Biochemist: The target is Hsp20, a heat shock protein from Fulvivirga: MTLVRYNPLNNFVPGTFGDFIESVLRDAPARKDIDFTPAVDILKEKDHVELQLVAPGMSKEDFKIDVDQNSLTIRGERVLSDEAKTKLQKRESNYGKFSRAFKLTDDINQEKITATYVEGILKVKLPLIEKKETKSIIEVK
The starting design is an 86-residue minibinder: DREFERLIIRFYRAMKSGDERRAARYLRALARRMSEDDRLAQQFFDILYRLSRGDRRMRRLFRLLFRELSRHFGFHYDEYFLLLNQ

A model of the two together, with the target as the first chain:
Amino acid sequence: MTLVRYNPLNNFVPGTFGDFIESVLRDAPARKDIDFTPAVDILKEKDHVELQLVAPGMSKEDFKIDVDQNSLTIRGERVLSDEAKTKLQKRESNYGKFSRAFKLTDDINQEKITATYVEGILKVKLPLIEKKETKSIIEVK
Amino acid sequence: DREFERLIIRFYRAMKSGDERRAARYLRALARRMSEDDRLAQQFFDILYRLSRGDRRMRRLFRLLFRELSRHFGFHYDEYFLLLNQ
């Protein structure tokens, strides 16, 4: 049999490359210990960016927020209590562990990031760095 | 890790040369590492995006790759770029 075989990656076209990726990922492990992905709204203000992560039914102590190598990671877990499990007739809301990660640009002042948890929304404030002149100014006298 | 970065470069070279077998092997290894640590996924995206600078075709392929990886791992690809202050 003289079937012509071709390598989809040799063509590098979107239609075949997508199928290649999916075939490779079919056997890849999913992210461990992640049960759902909370929704996030992103607001840009004049002097900061605010992330609003929708995570009702938690306490502020349940969130872990860190920054490393220009990456902001927000982790947490919404626990379904054993008592609630025995009474649950239908579950449409999300429970379990979650993680969201964001790439921070150089414009973000990582030393001034703050967070508050109000009415089921985790609000993470990412202040922008004020533009600083790095040029040397040479005065002519 | 330095070893993860080396694996990314090998994947990139396999993609550039059209070596499907090595590209698949490297991508599976990379995917395994990224399943355990969100920061590795962001490092992967960042390095590949930089490596493909000036290569319009490779950039187009990597956008598809980032979308599929983000869907698979539950990482939102659009958010990676939304925090780039334009």
How does it sit?

Structural biologist: Every structure and outcome here is predicted, with no binding measurements behind it. Binder helices 1, 2 and 4 gather around a hydrophobic target helix bearing F17, F20, I21, V24 and L25, and the preceding loop at F12. Helix 3 lies against the target's strands, with binder Q42 beside target A101. Binder D38 and D46 form salt bridges with target R31 and K103, respectively.

Biochemist: Is Q42V+H76P+E79S worth pursuing for binding?

Structural biologist: Yes, it is predicted to bind far better and becomes the reference. Binder V42 gives up glutamine's hydrogen bond to target S71, but extends its contact from A101 to F102 and K103, plausibly because a compact hydrophobic group suits that strand. In the binder's loop, P76 keeps histidine's contacts with target T37 and R100, while S79 in helix 5 gains a hydrogen bond to R100. No single replacement can claim the credit.

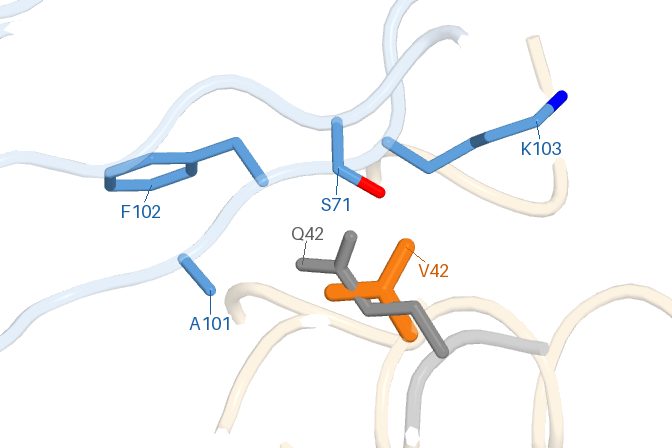
Q42V beside target S71, A101, F102 and K103, with the old side chain gray, the new one orange and target residues blue. Here and below, any dashes link polar atoms that lie close in one sampled model; only those that persist from model to model count as bonds in the text.

Biochemist: Explain what L69I+F73W does to binding.

Structural biologist: It impairs predicted binding. Both helix 4 positions keep their partners, target L25 and R31 respectively, but binder H72 loses its hydrogen bond to the backbone of target P29. The larger ring or the branched isoleucine may nudge that neighbor aside.

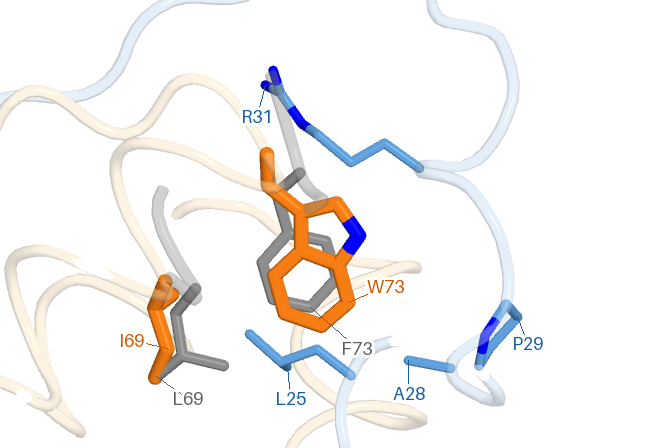
L69I and F73W with target L25, A28, P29 and R31.

Biochemist: Would you expect M15V+L61H to loosen the hold on the target?

Structural biologist: No, the modelled hold is about unchanged. Binder M15 in helix 1 touches target F12 and F17, and L61 in helix 4 reaches those plus V13 and P14. Each replacement keeps only F17. The thinner contacts don't explain the level result.

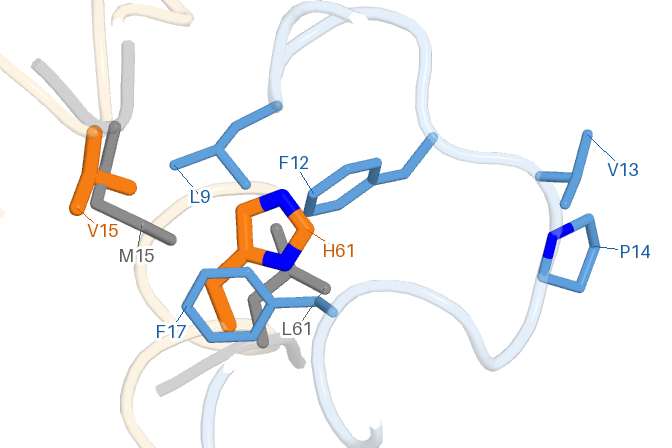
M15V and L61H with target L9, F12, V13, P14 and F17.

Biochemist: Which direction does binding move with D1S+L61H?

Structural biologist: Downward, in the prediction. Binder position 1 has no steady contact either way. H61 keeps target F12 and F17 but loses V13 and P14, and binder R60 and L64 also leave P14. A polar ring may suit this greasy patch less well, although the previous mutant tolerates it.

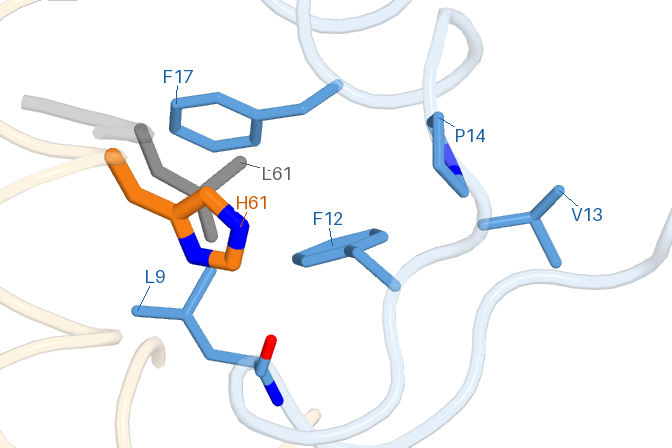
L61H with target L9, F12, V13, P14 and F17.

Biochemist: I'm tempted to drop L64I+L69I. Would that mean missing a better binder?

Structural biologist: No, it is expected to bind about the same. In helix 4, I64 still meets target P14 and F17, and I69 still meets L25, so the hydrophobic coverage survives. That tolerance makes F73W the likelier culprit in the earlier L69I pairing.

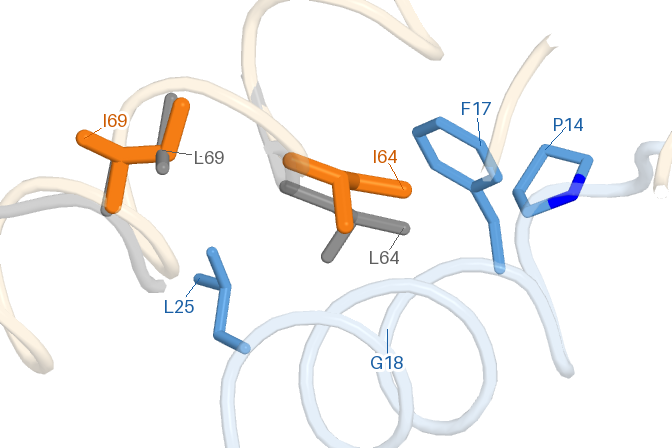
L64I and L69I with target P14, F17, G18 and L25.

Biochemist: Could S17R+F75V cost the binder some grip?

Structural biologist: No, the predicted grip tightens, and this becomes the reference. Binder position 17 in helix 1 only grazes target L9 either way. In the loop, V75 keeps phenylalanine's contact with target R31 and adds R100, though binder F73 loses a backbone hydrogen bond to R31. Valine may fit better against the arginines' hydrocarbon stems, but its contribution isn't isolated.

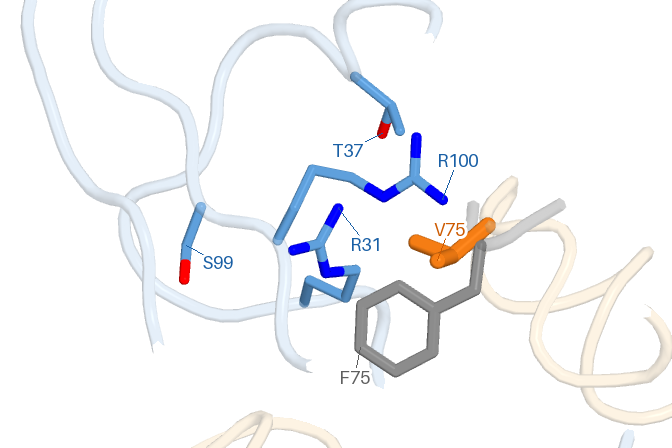
F75V with target R31, T37, S99 and R100.

Biochemist: Does D38E+V42L+S70N merit pursuing?

Structural biologist: No, its computed binding is far worse. Binder E38 keeps aspartate's links to target R31 and S99 and even adds a salt bridge to target R75. However, L42 loses target K103, and binder S35 loses its backbone hydrogen bond with target K32. Position 70 makes no steady contact. The two longer side chains may displace helix 3, outweighing the new bridge.

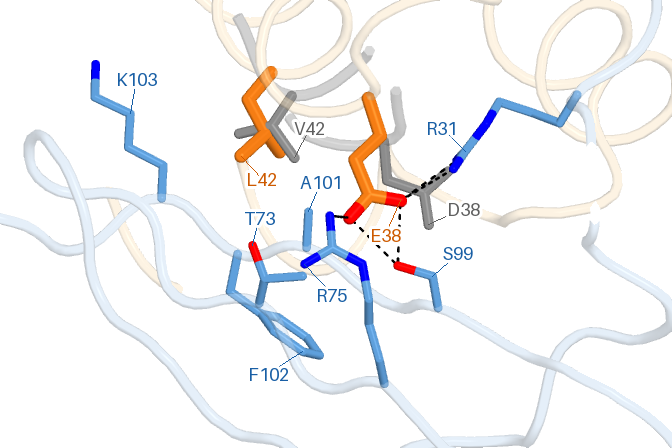
D38E and V42L with target R31, T73, R75, S99, A101, F102 and K103.

Biochemist: What does A24Y+R50Q do to binding?

Structural biologist: It weakens it in the model. In helix 2, tyrosine extends alanine's contact with target F20 to S23 and V24, while Q50 in helix 3 removes a positive charge near target K103. Both look helpful, so the contacts don't explain the decline. Perhaps tyrosine is too bulky between the helices.

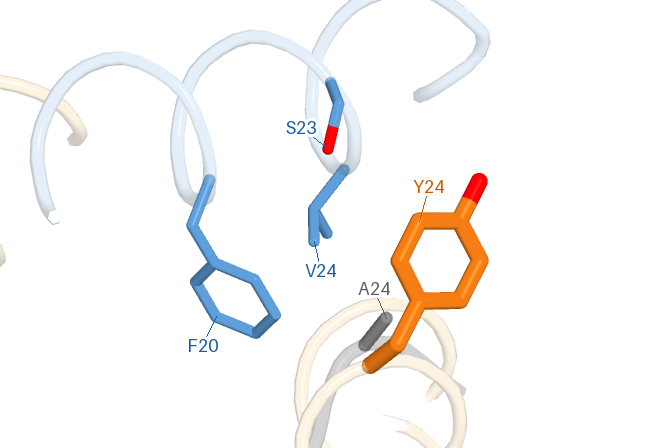
A24Y with target F20, S23 and V24.

Biochemist: Would R57V+V75K loosen the hold?

Structural biologist: Yes, the prediction has it loosening greatly. Binder R57 in helix 4 hydrogen-bonds to target N10, which valine merely brushes. K75 trades valine's packing against target R31 and R100 for a positive charge near R31. Both the lost bond and the repulsion could contribute.

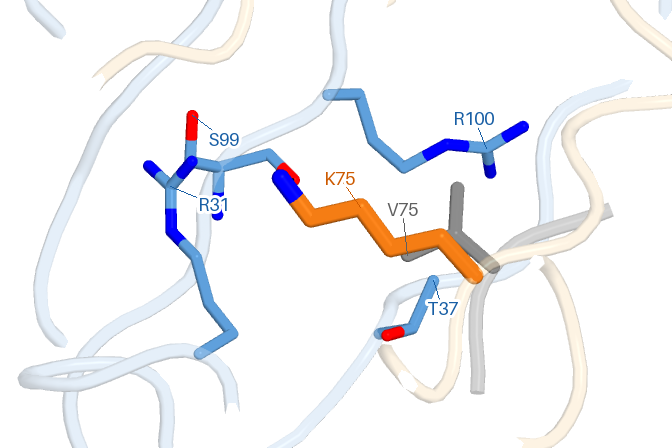
V75K with target R31, T37, S99 and R100.

Biochemist: Where does binding go with L64E+H72G+F81I?

Structural biologist: Steeply downward in the prediction, with no reliable placement of the binder. In the reference, binder L64 covers target P14 and F17, and H72 rests against L25 and A28 while hydrogen-bonding to the backbone of A28 and P29. Binder F81 has no steady contact. A charge in the hydrophobic patch and a glycine replacing that histidine could each undermine helix 4.

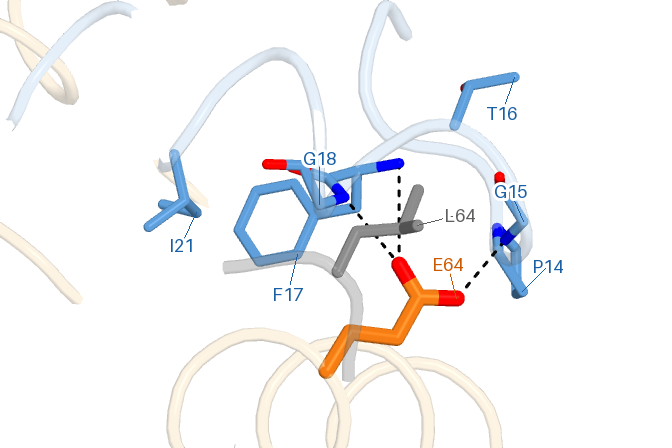
L64E with target P14, G15, T16, F17, G18 and I21.

Biochemist: If I drop M15Q+A24V, do I miss a better binder?

Structural biologist: No, drop it; predicted binding falls sharply, and the binder's position becomes uncertain. Binder M15 normally meets target F12 and F17, and A24 meets F20. Glutamine brings polarity to those aromatic rings, and valine may crowd alanine's space, but I can't separate the effects.

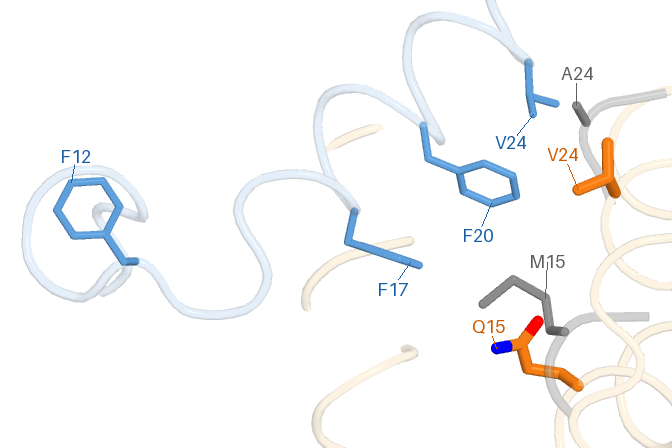
M15Q and A24V with target F12, F17, F20 and V24.

Biochemist: Could E20M+F81L weaken the grip?

Structural biologist: No, the computed grip stays about as before. Binder M20 in helix 2 touches target F12 and F20, as glutamate does, and position 81 remains without a steady partner. Methionine should suit those rings, but binder A23 loses target F12 and L61 loses V13, possibly offsetting any benefit.

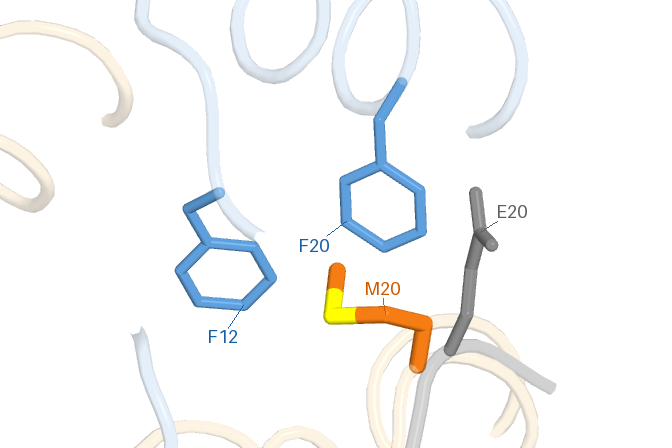
E20M with target F12 and F20.

Biochemist: Is D1S+E36Y worth taking further?

Structural biologist: Not for binding, which is predicted to stay about level. Binder Y36, ending helix 2, lies against target K32, which glutamate only skims, and S1 loses a marginal contact with target Q69. Neither seems to matter much, which points toward L61H in the earlier D1S pairing, though its mixed results leave doubt.

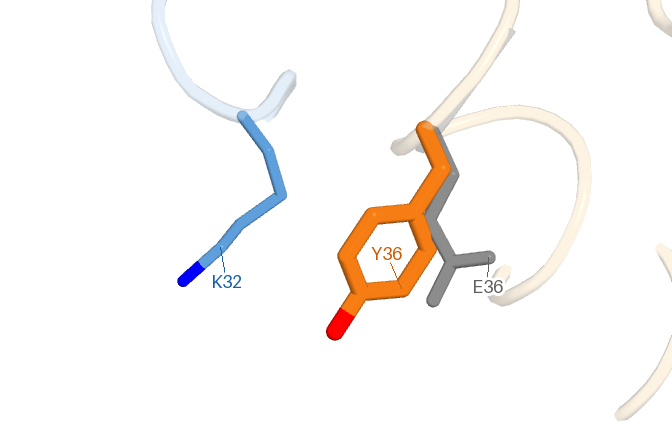
E36Y with target K32.

Biochemist: Explain the effect of M15L+G18M.

Structural biologist: It severely impairs predicted binding, and no trustworthy arrangement emerges. In the reference, binder M15 touches target F12 and F17, and G18 makes a backbone hydrogen bond to target N11. Glycine allows loop shapes that methionine resists, so I suspect that replacement, especially as position 15 tolerates valine in another mutant. Leucine isn't cleared, though.

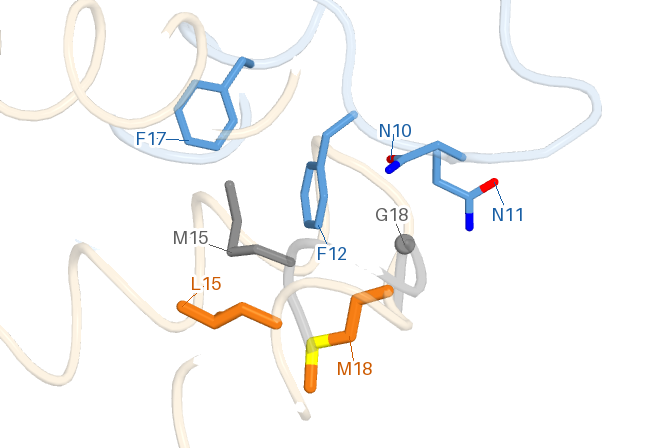
M15L and G18M, laid onto the earlier design's pose, with target N10, N11, F12 and F17.

Biochemist: Would you expect D19E+P76L to loosen the hold?

Structural biologist: Yes, the modelled hold is far looser. The replaced loop residues change little locally: position 19 still grazes target F12, and position 76 still meets target R100. Elsewhere, binder A23, R28 and L61 lose target F12, V24 and P14, respectively. Losing proline's rigidity might shift the fit, but that is only an inference.

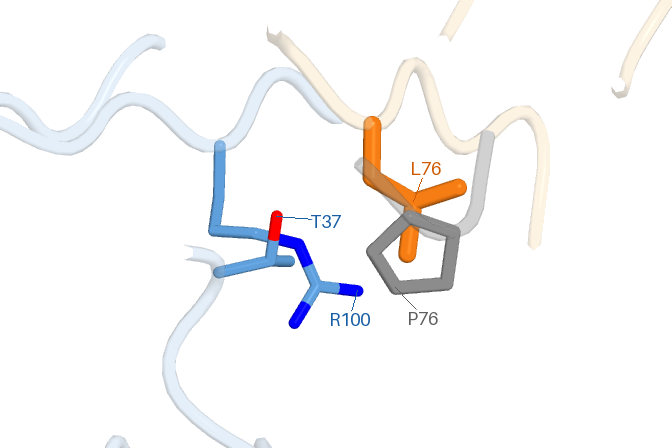
P76L with target T37 and R100.

Biochemist: Which way does binding move with R28Q+E36D?

Structural biologist: The prediction moves downward. In helix 2, R28 lies against target V24, whereas glutamine only brushes V24 and D27. Position 36 skims target K32 either way. Arginine's long stem may supply useful packing, and a new contact between binder L82 and target I42 apparently doesn't compensate.

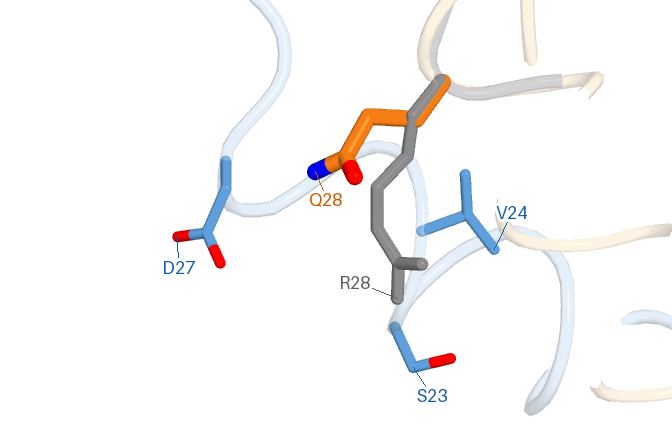
R28Q with target S23, V24 and D27.

Biochemist: Would dropping E20M+A31L mean missing a better binder?

Structural biologist: Yes, keep it; it is predicted to bind better and becomes the reference. Binder M20 retains target F20, which binder L27 now reaches too, while M15, M20 and A23 all lose target F12. Binder L31 lightly touches target V24 and P29, besides alanine's L25 and A28. Since E20M with F81L is neutral, A31L or the combination may be responsible, perhaps by reseating helix 2.

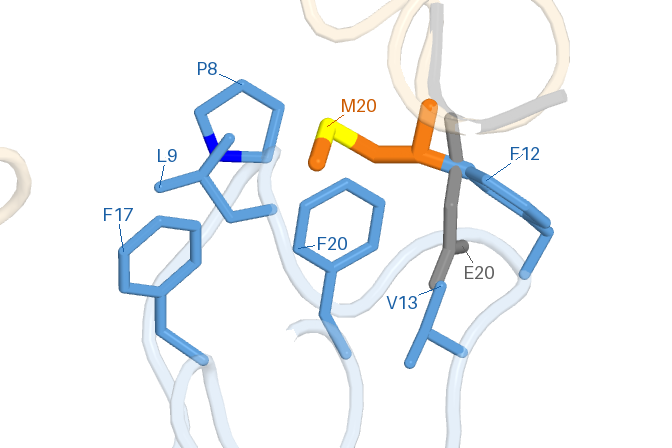
E20M with target P8, L9, F12, V13, F17 and F20.

Biochemist: Which design comes out best overall?

Structural biologist: That one, carrying S17R+E20M+A31L+Q42V+F75V+H76P+E79S. It is predicted to bind far better than the start, with a confidently modelled interface. Its sequence is: DREFERLIIRFYRAMKRGDMRRAARYLRALLRRMSEDDRLAVQFFDILYRLSRGDRRMRRLFRLLFRELSRHFGVPYDSYFLLLNQ

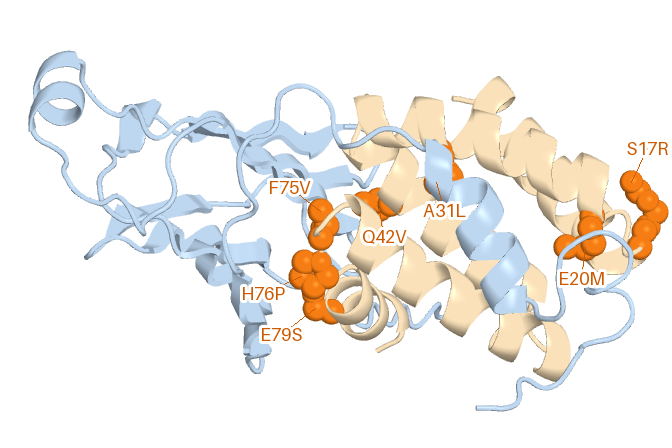
The final complex, with the target pale blue, the binder pale orange and side chains that differ from the start as orange spheres.

Biochemist: So what does this target want from a binder?

Structural biologist: The predictions favor hydrophobic coverage of its helix from F17 to L25, supplied by binder M15, M20, A23, A24, L27, L61, L64, L65 and L69, with the stem of R28 against target V24. Isoleucine is tolerated at binder positions 64 and 69, while 24 seems best left small.

Along the target's strands and neighboring loop, they favor compact valines at binder positions 42 and 75, acidic D38 and D46 facing target R31 and K103, and backbone hydrogen bonds from binder S35 to target K32 and from H72 to target P29. Binder G18, R57, F73 and P76 also look worth preserving.

They disfavor charge in the hydrophobic patch, lysine beside target R31, and longer side chains at binder positions 38 and 42 together. Because the replacements come in groups, these preferences remain inferences, and extra contacts alone don't guarantee better predicted binding.